Our target was the bacterial sporulation initiation inhibitor protein Soj: MRVIAVMNQKGGVGKTTSSVNIAAGLARAGRRVCLIDLDPQAHSSIHLGLEATGKDSIYQIFAGAKAFNDVRQMISSNLWIAPADLDLAATELELVDAPGREFVLRKALEEAKASEQFDYVILDCPPSLGVLTINALTAATEVFIPLQPHFFALQGLSKLLETTALVARRLNRNLKVSGILLCLFETGTRLATDVTDDLLRFLRNSDPQAPWAGAKVFGTRIRRNIKLAEAPSFAQSIFEYAPGSSGAQDYGNLVTEMLSAEPGFVAQAA

Our starting binder was a nanobody, numbered here sequentially along its chain: DVQLVESGGGLVQPGGSLRLSCAASESIFKKFAMAWYRQGPGEQRELVAVIRVSGEPRYADSVKGRFTISRDNAKNMVYLLMSNLRPEDTAVYYCNRATNFPWGQGTQVTVSS

Here is the predicted structure of the unmutated complex.
């Protein structure tokens, strides 16, 4: 089971769009996928048309009131969601002094695994570095970083990597940054090329012991595409909303790239 | 068991109006944005309109200003009021959640002179 935390502190870089469309794409490829919305604004829940949780939200897991399997709901064939709502915003304060506050999500997923096995769990993380993000990183096997290639992109990346290193050392020794996804890509711009080259140079020069030492920039780029921006308003993934769009093609290609990197295939990737 | 039942289709002249209805089970309807779709002969199914639980609508560009989607949360019903109909609106119309879920039989709308 791959548990992938999709995260960036900077809003508007394609984090939620990627979480939703990666989850939908993997499910369309026959993988059993659960999307966990960890943002109190509930953007990925709303993107998939689930708006009224009726007390079946991820907040109930953090409150200790429900088990994970009581909260998750089927969206489509092979795709489930554990939705968020605004109650989730209270979690930081409610857990401030709780023993084991960093492990709530990990424990809930381990308990759920006994009766339900997913191939992929996608964590749509909030932009903050609070208790929800720490729970995501503590439960995750991997971190995916969607990134818009612009001047300040590397600045936000450094802070996220420092937090990831801290969690890897203290709370989750197996946590790795596995991929960086370039989003809102405009082919042929000098700025995108320069930022991409700087990113590759940064990764090449990284400490071999860092959790991002094995990270790759995905070969697939997610191009700027109006259909990706419209899809949330219609409560659909890109594959239902505009299957012929460049957005659907790009996320489809990304899913293919991710499937080629499954544990057995990584030994054969050369 | 049947989870989605569309009705209200028929034959209408260009410029005419029809009102489509959809009865949905509570489990499909209550928590979710609902939508109307259509599929013309040999075409892929396309989204026509979405309505949120709050009643906030969104429309495909091809129908904006002519179609009105609404919902009755107490009756688990979704409606599509179609006005100023054109021959290109000829299709089987389906309701569903905004995401993929098992489909009903749909209701045929035919616009011809």
């Amino acid at each position: 089971m791959r548990v992938i935390a999709v995260m960036n502190q900077k809003g508007g870089v394609g984090k939620t769009t990627s979480s939703v469309n990666i989850a939908a794409g993997l499910a369309r490829a026959g993988r059993r996928v659960c999307l966990i919305d960890l943002d109190p604004q509930a953007h990925s829940s709303i993107h998939l048309g689930l708006e009224a949780t009726g007390k079946d939200s991820i907040y109930q897991i953090f409150a200790g009131a429900k088990a994970f399997n009581d909260v998750r709901q089927m969206i489509s064939s092979n795709l489930w969601i554990a939705p968020a709502d605004l109650d989730l915003a209270a979690t930081e304060l409610e857990l401030v002094d709780a023993p084991g506050r960093e492990f709530v999500l990990r424990k809930a997923l381990e308990e759920a695994k006994a009766s339900e096995q997913f191939d992929y769990v996608i964590l749509d993380c909030p932009p903050s570095l609070g208790v929800l993000t720490i729970n995501a990183l503590t439960a995750a096997t991997e971190v995916f970083i969607p990134l818009q290639p612009h001047f300040f992109a590397l600045q936000g990346l450094s802070k996220l990597l420092e937090t990831t290193a801290l969690v890897a050392r203290r709370l989750n020794r197996n946590l790795k940054v596995s991929g960086i996804l370039l989003c809102l890509f405009e082919t042929g711009t000098r700025l995108a090329t320069d930022v991409t080259d700087d990113l590759l140079r940064f990764l090449r020069n990284s400490d071999p012991q860092a959790p991002w030492a094995g990270a790759k920039v995905f070969g697939t780029r997610i191009r700027r595409n109006i259909k990706l921006a419209e899809a949330p308003s219609f409560a659909q993934s890109i594959f239902e909303y505009a299957p012929g769009s460049s957005g659907a093609q790009d996320y489809g290609n990304l899913v293919t790239e991710m499937l080629s990197a499954e544990p057995g295939f990584v030994a054969q990737a050369a | 068991d049947v989870q989605l039942v569309e009705s209200g289709g028929g034959l209408v002249q260009p410029g005419g109006s029809l009102r489509l209805s959809c009865a949905a089970s509570e489990s499909i309807f209550k928590k979710f944005a609902m939508a109307w779709y259509r599929q013309g002969p040999g075409e892929q199914r396309e989204l026509v309109a979405v309505i949120r639980v709050s009643g906030e609508p969104r429309y495909a560009d091809s129908v904006k200003g002519r179609f009105t989607i609404s919902r009755d949360n107490a009756k688990n019903m979704v409606y599509l009021l179609m006005s100023n109909l054109r021959p290109e609106d000829t299709a089987v119309y389906y309701c569903n959640r905004a995401t993929n879920f098992p489909w009903g039989q749909g209701t045929q709308v035919t616009v011809s002179s």

The site on Soj brought together a loop from Gly49 to Thr53, a strand from Gln73 to Ser76, and the helix and loop around Phe234 and Gln236. All three of the nanobody's CDR loops touched it, along with some framework. The structures and binding effects you will meet here are model predictions, and none is an experimental finding.

We began in the binder's CDR3, with histidine in place of Arg97, which had hydrogen-bonded to the backbone of the target's Ile75. The predicted outcome was a large loss of affinity. The model could not place this binder with confidence, perhaps because histidine lacked the reach to keep that bond. The starting sequence remained the best design so far.

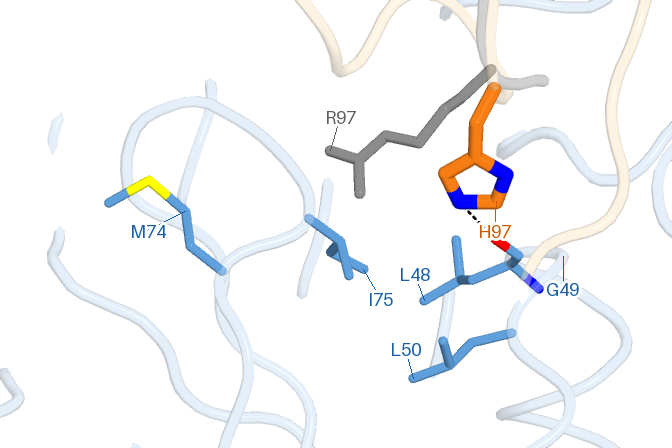
Histidine in place of Arg97 near the target's Met74 and Ile75, with the old side chain gray, the new one orange and target residues blue. Throughout, dashed lines are the polar contacts of just the one model drawn; some don't hold up in repeat predictions, and the text doesn't count them.

The next design had phenylalanine in place of Arg97 and histidine in place of Tyr59, a CDR2 residue that had only grazed the target's Phe234. The pair was flagged for a large predicted loss of affinity and was dropped. No reliable pose emerged. Phenylalanine's side chain cannot donate a hydrogen bond, though we could not divide the blame between the changes.

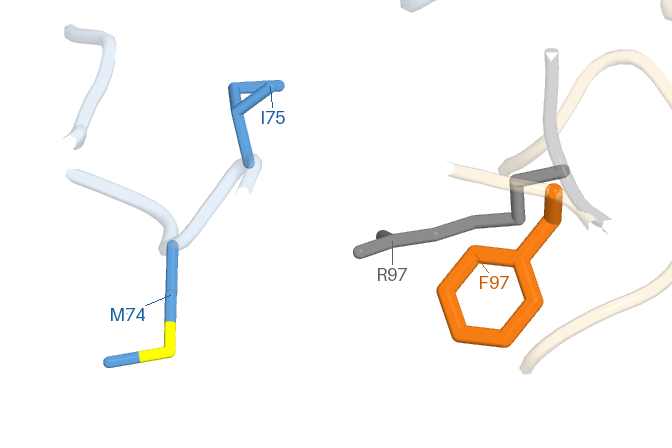
Phenylalanine in place of Arg97, laid onto the earlier design's pose, near the target's Met74 and Ile75.

Then came leucine in place of Phe32 and tyrosine in place of Arg58. In CDR1, Phe32 had rested on the target's Leu50; in CDR2, Arg58 had lain against its Ser233 and Phe234. What we got was a steep decline in predicted binding, and neither change was kept. The binder's placement was uncertain, leaving no contacts to tell us which change mattered.

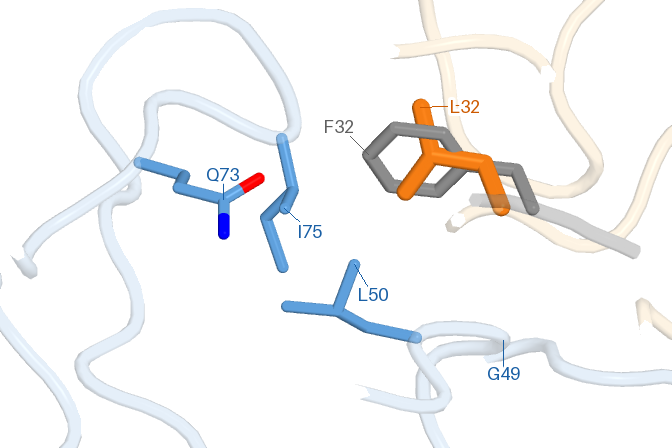
Leucine in place of Phe32, near the target's Gly49, Leu50, Gln73 and Ile75.

We next saw proline in place of Phe32, the ring that sat on Leu50. Judged against the best design so far, the predicted effect on binding was a reduction, so phenylalanine stayed. Proline only brushed the target's Gly49 and Leu50. Next door, the binder's Lys31 gained packing on Asp56 but lost its backbone bond to Glu51 and its contacts with Leu50 and Ala52. Proline probably offered too little surface, and its constrained backbone may have disturbed the loop.

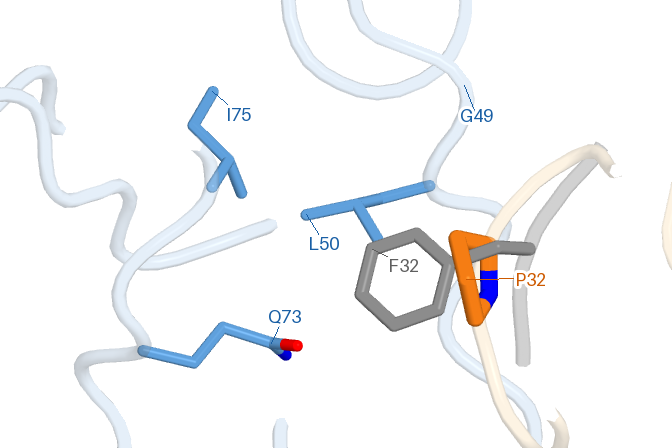
Proline in place of Phe32, near the target's Gly49, Leu50, Gln73 and Ile75.

Back in CDR3 came asparagine in place of Thr99, which had packed against the target's Leu48 and Ile75. With this swap, the nanobody ended up a stronger binder in the model. Asparagine kept that packing and added hydrogen bonds to the backbone of Leu48 and Ala235, while the binder's Arg97 gained one to the backbone of Met74. The small amide seemed well suited to exposed target backbone, even though Lys31 slipped off Leu50 and Ala52. This became the best design so far.

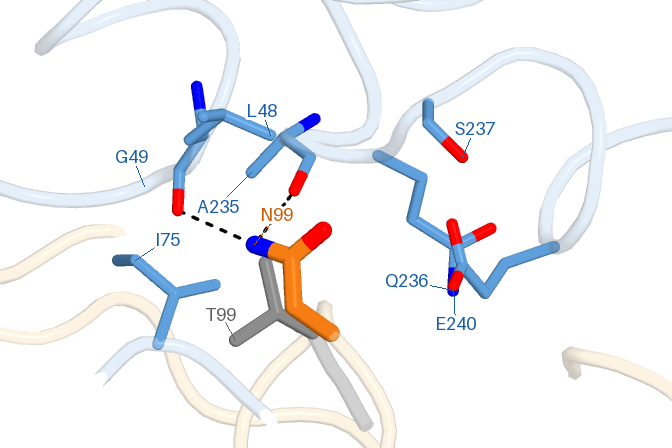
Asparagine in place of Thr99, among the target's Leu48, Ile75, Ala235 and Ser237.

On top of that came threonine in place of Ala98, which had touched the target's Ala235 and bonded through its own backbone to Gln236. The model said this strengthened the interface, and the change was carried forward. Threonine hydrogen-bonded to the backbone of Ala235 and packed on both Ala235 and Gln236. The binder's Asn99 also gained a bond to the backbone of Ser237, while its framework Tyr37 lost one to Gln236. Threonine's hydroxyl and methyl probably let it bond and pack in the same small space.

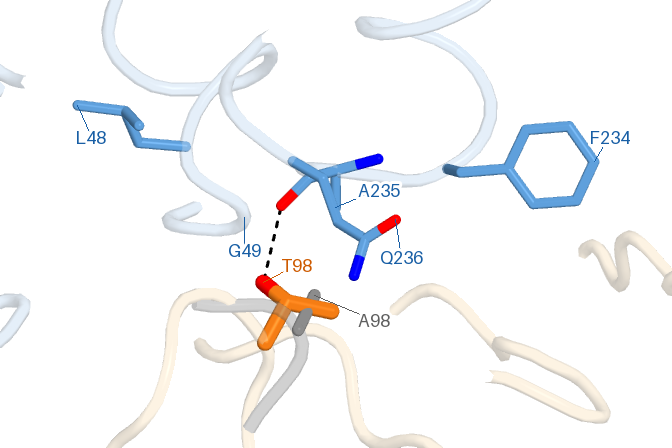
Threonine in place of Ala98, beside the target's Phe234, Ala235 and Gln236.

The following design had tryptophan in place of Phe32 and threonine in place of Ala33. Phe32 had leaned on the target's Leu50, and Ala33 had touched Gly49 and shared a backbone hydrogen bond with it. The predicted outcome was a gain of affinity, making this the best design so far. Tryptophan spread across Gly49, Leu50, Gln73 and Ile75, and threonine kept the Gly49 contacts while reaching Ala235. In the binder's CDR3, Pro102 came against Met74, and Asn99 left Ile75. Fuller packing was the likely reason, but neither change was tested alone.

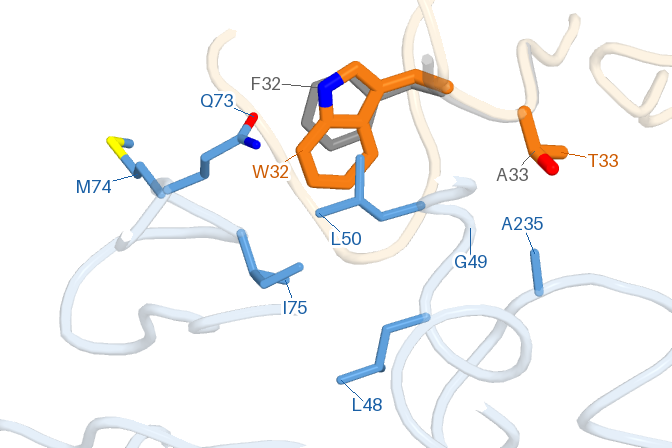
Tryptophan in place of Phe32 and threonine in place of Ala33, among the target's Gly49, Leu50, Gln73, Ile75 and Ala235.

Next was leucine in place of Asn99. By now the asparagine bonded to the target's backbone at Ala235 and Ser237, packed on Gln236, and bonded through its own backbone to Glu240. This change was flagged for a predicted loss of affinity, and we kept asparagine. Leucine packed on Leu48, Ile75, Gln236 and Glu240, but those hydrogen bonds were gone. Similar size with more hydrophobic contact apparently could not replace them.

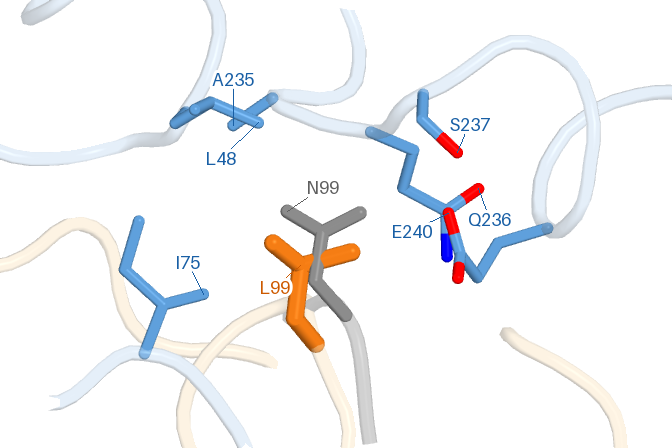
Leucine in place of Asn99, among the target's Leu48, Ile75, Gln236 and Glu240.

Farther along CDR3 came isoleucine in place of Pro102, which had rested on the target's Met74. What we got was essentially no shift in predicted binding, and proline stayed. Isoleucine made no lasting contact with the target, while the binder's Arg97 and Asn99 picked up backbone bonds to Ile75 and Leu48, respectively. Either the proline contact mattered little or these rearrangements made up for it.

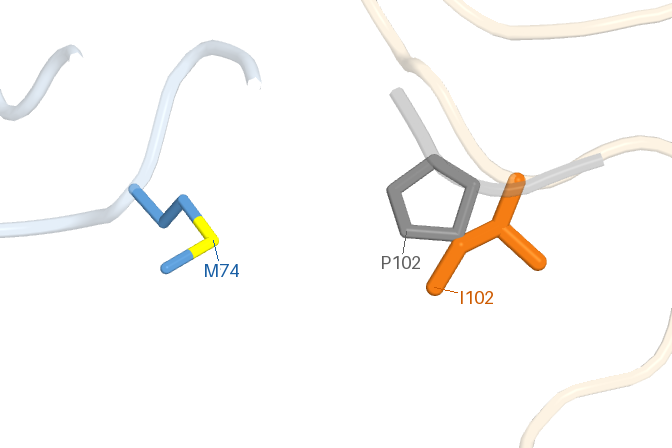
Isoleucine in place of Pro102, near the target's Met74.

Then we had lysine in place of Arg97, which at this stage bonded to the backbone of the target's Met74. Against the best design so far, the predicted effect was a reduction in binding, so the change was set aside. Lysine only skimmed Met74 and Ile75, and the binder's Phe101 lost its packing on Met74. Positive charge alone seemed insufficient; arginine's longer reach and broad hydrogen-bonding tip probably mattered.

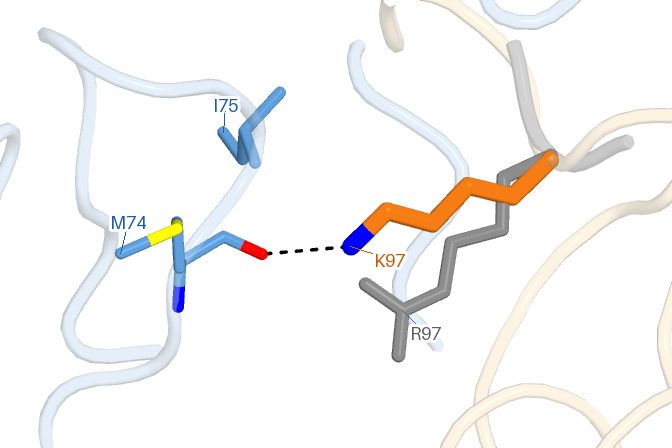
Lysine in place of Arg97, near the target's Met74 and Ile75.

Another design had tryptophan in place of Arg97, the same partner of the Met74 backbone. The nanobody ended up a much weaker binder in the model, and arginine was retained. Tryptophan found no stable contact, and over in CDR2, Arg52 lost its bond to the target's Ile46. As histidine had suggested, a rigid ring seemed unable to present a donor where arginine did.

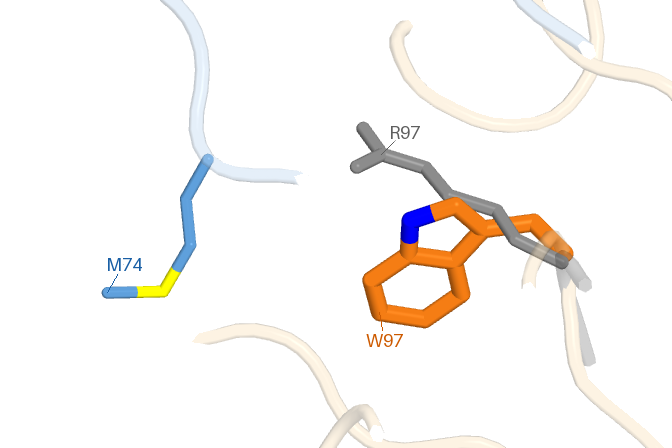
Tryptophan in place of Arg97, near the target's Met74.

In CDR2 came threonine in place of Arg52, which had hydrogen-bonded to the target's backbone at Ile46 and Pro232. The model said this weakened the interface, so it was not kept. Threonine made only glancing contact with Glu51 and was probably too short to reach either backbone partner.

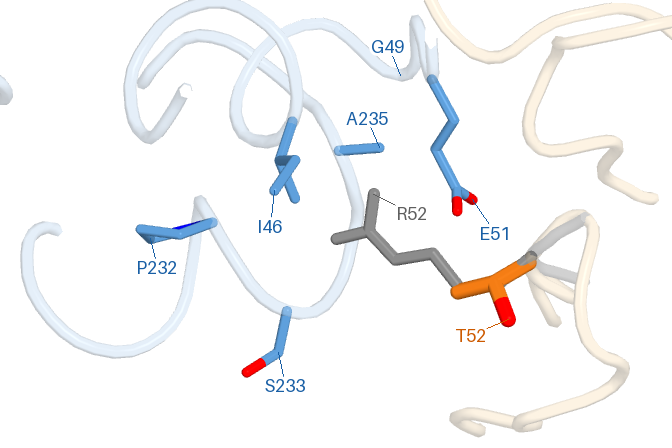
Threonine in place of Arg52, near the target's Ile46, Glu51 and Pro232.

We also saw glutamine in place of Arg52, with those same backbone bonds at stake. The predicted outcome was a loss of affinity, and arginine stayed. Although longer than threonine and able to donate hydrogen bonds, glutamine likewise only brushed the target's Glu51. Bridging Ile46 and Pro232 appeared to need arginine's full length and guanidinium group.

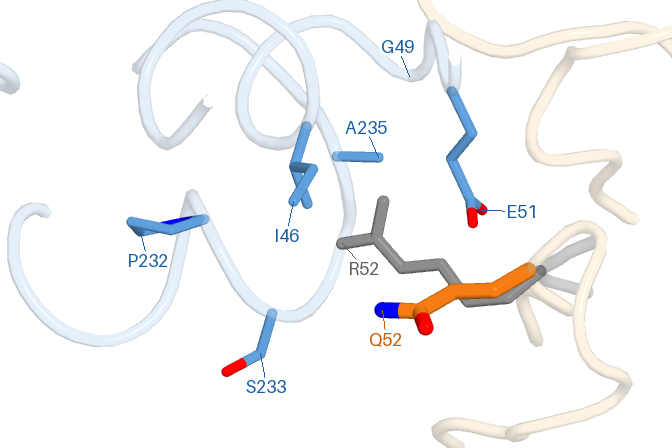
Glutamine in place of Arg52, near the target's Ile46, Glu51 and Pro232.

Then came arginine in place of Asn99, the residue bonded to the target's Ala235, Ser237 and Glu240. This was flagged for a large predicted loss of affinity and was dropped. Arginine formed a salt bridge with Glu240 and packed on Ile75 and Ser76, but gave up the bonds to the target's backbone. The binder's Trp32, Thr98 and Phe101 each lost packing too, suggesting that the long side chain unsettled its surroundings.

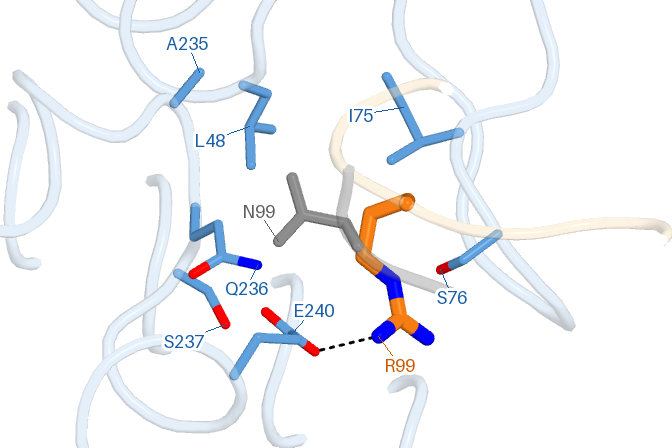
Arginine in place of Asn99, among the target's Ile75, Ser76, Ala235, Ser237 and Glu240.

The best design overall therefore carried Trp32, Thr33, Thr98 and Asn99. It was predicted to bind far better than the start, with a confidently modelled interface, and this was its sequence: DVQLVESGGGLVQPGGSLRLSCAASESIFKKWTMAWYRQGPGEQRELVAVIRVSGEPRYADSVKGRFTISRDNAKNMVYLLMSNLRPEDTAVYYCNRTNNFPWGQGTQVTVSS

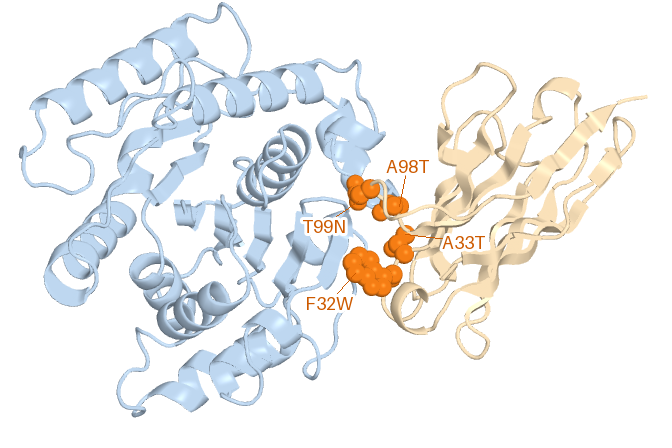
The whole final complex, with the target pale blue, the binder pale orange and the side chains that differ from the start as orange spheres.

So what did this target want? Above all, the predictions favored side chains that could hydrogen-bond to its exposed backbone. That meant long arginines at binder positions 52 and 97, reaching Ile46, Pro232 and Met74, and compact polar residues, Thr98 and Asn99, along Ala235 to Ser237. They also favored tryptophan at 32 together with threonine at 33, packing from Gly49 and Leu50 across to Ile75 and Ala235. The binder's Lys31 salt bridge to Asp56 and the packing of its Leu47, Val50 and Arg58 on Phe234 persisted, though none was tested alone, while position 102 tolerated isoleucine.

The predictions argued against shorter side chains at 52, lysine or rings at 97, proline at 32, and leucine or arginine at 99, where neither extra packing nor a new salt bridge made up for the lost backbone bonds.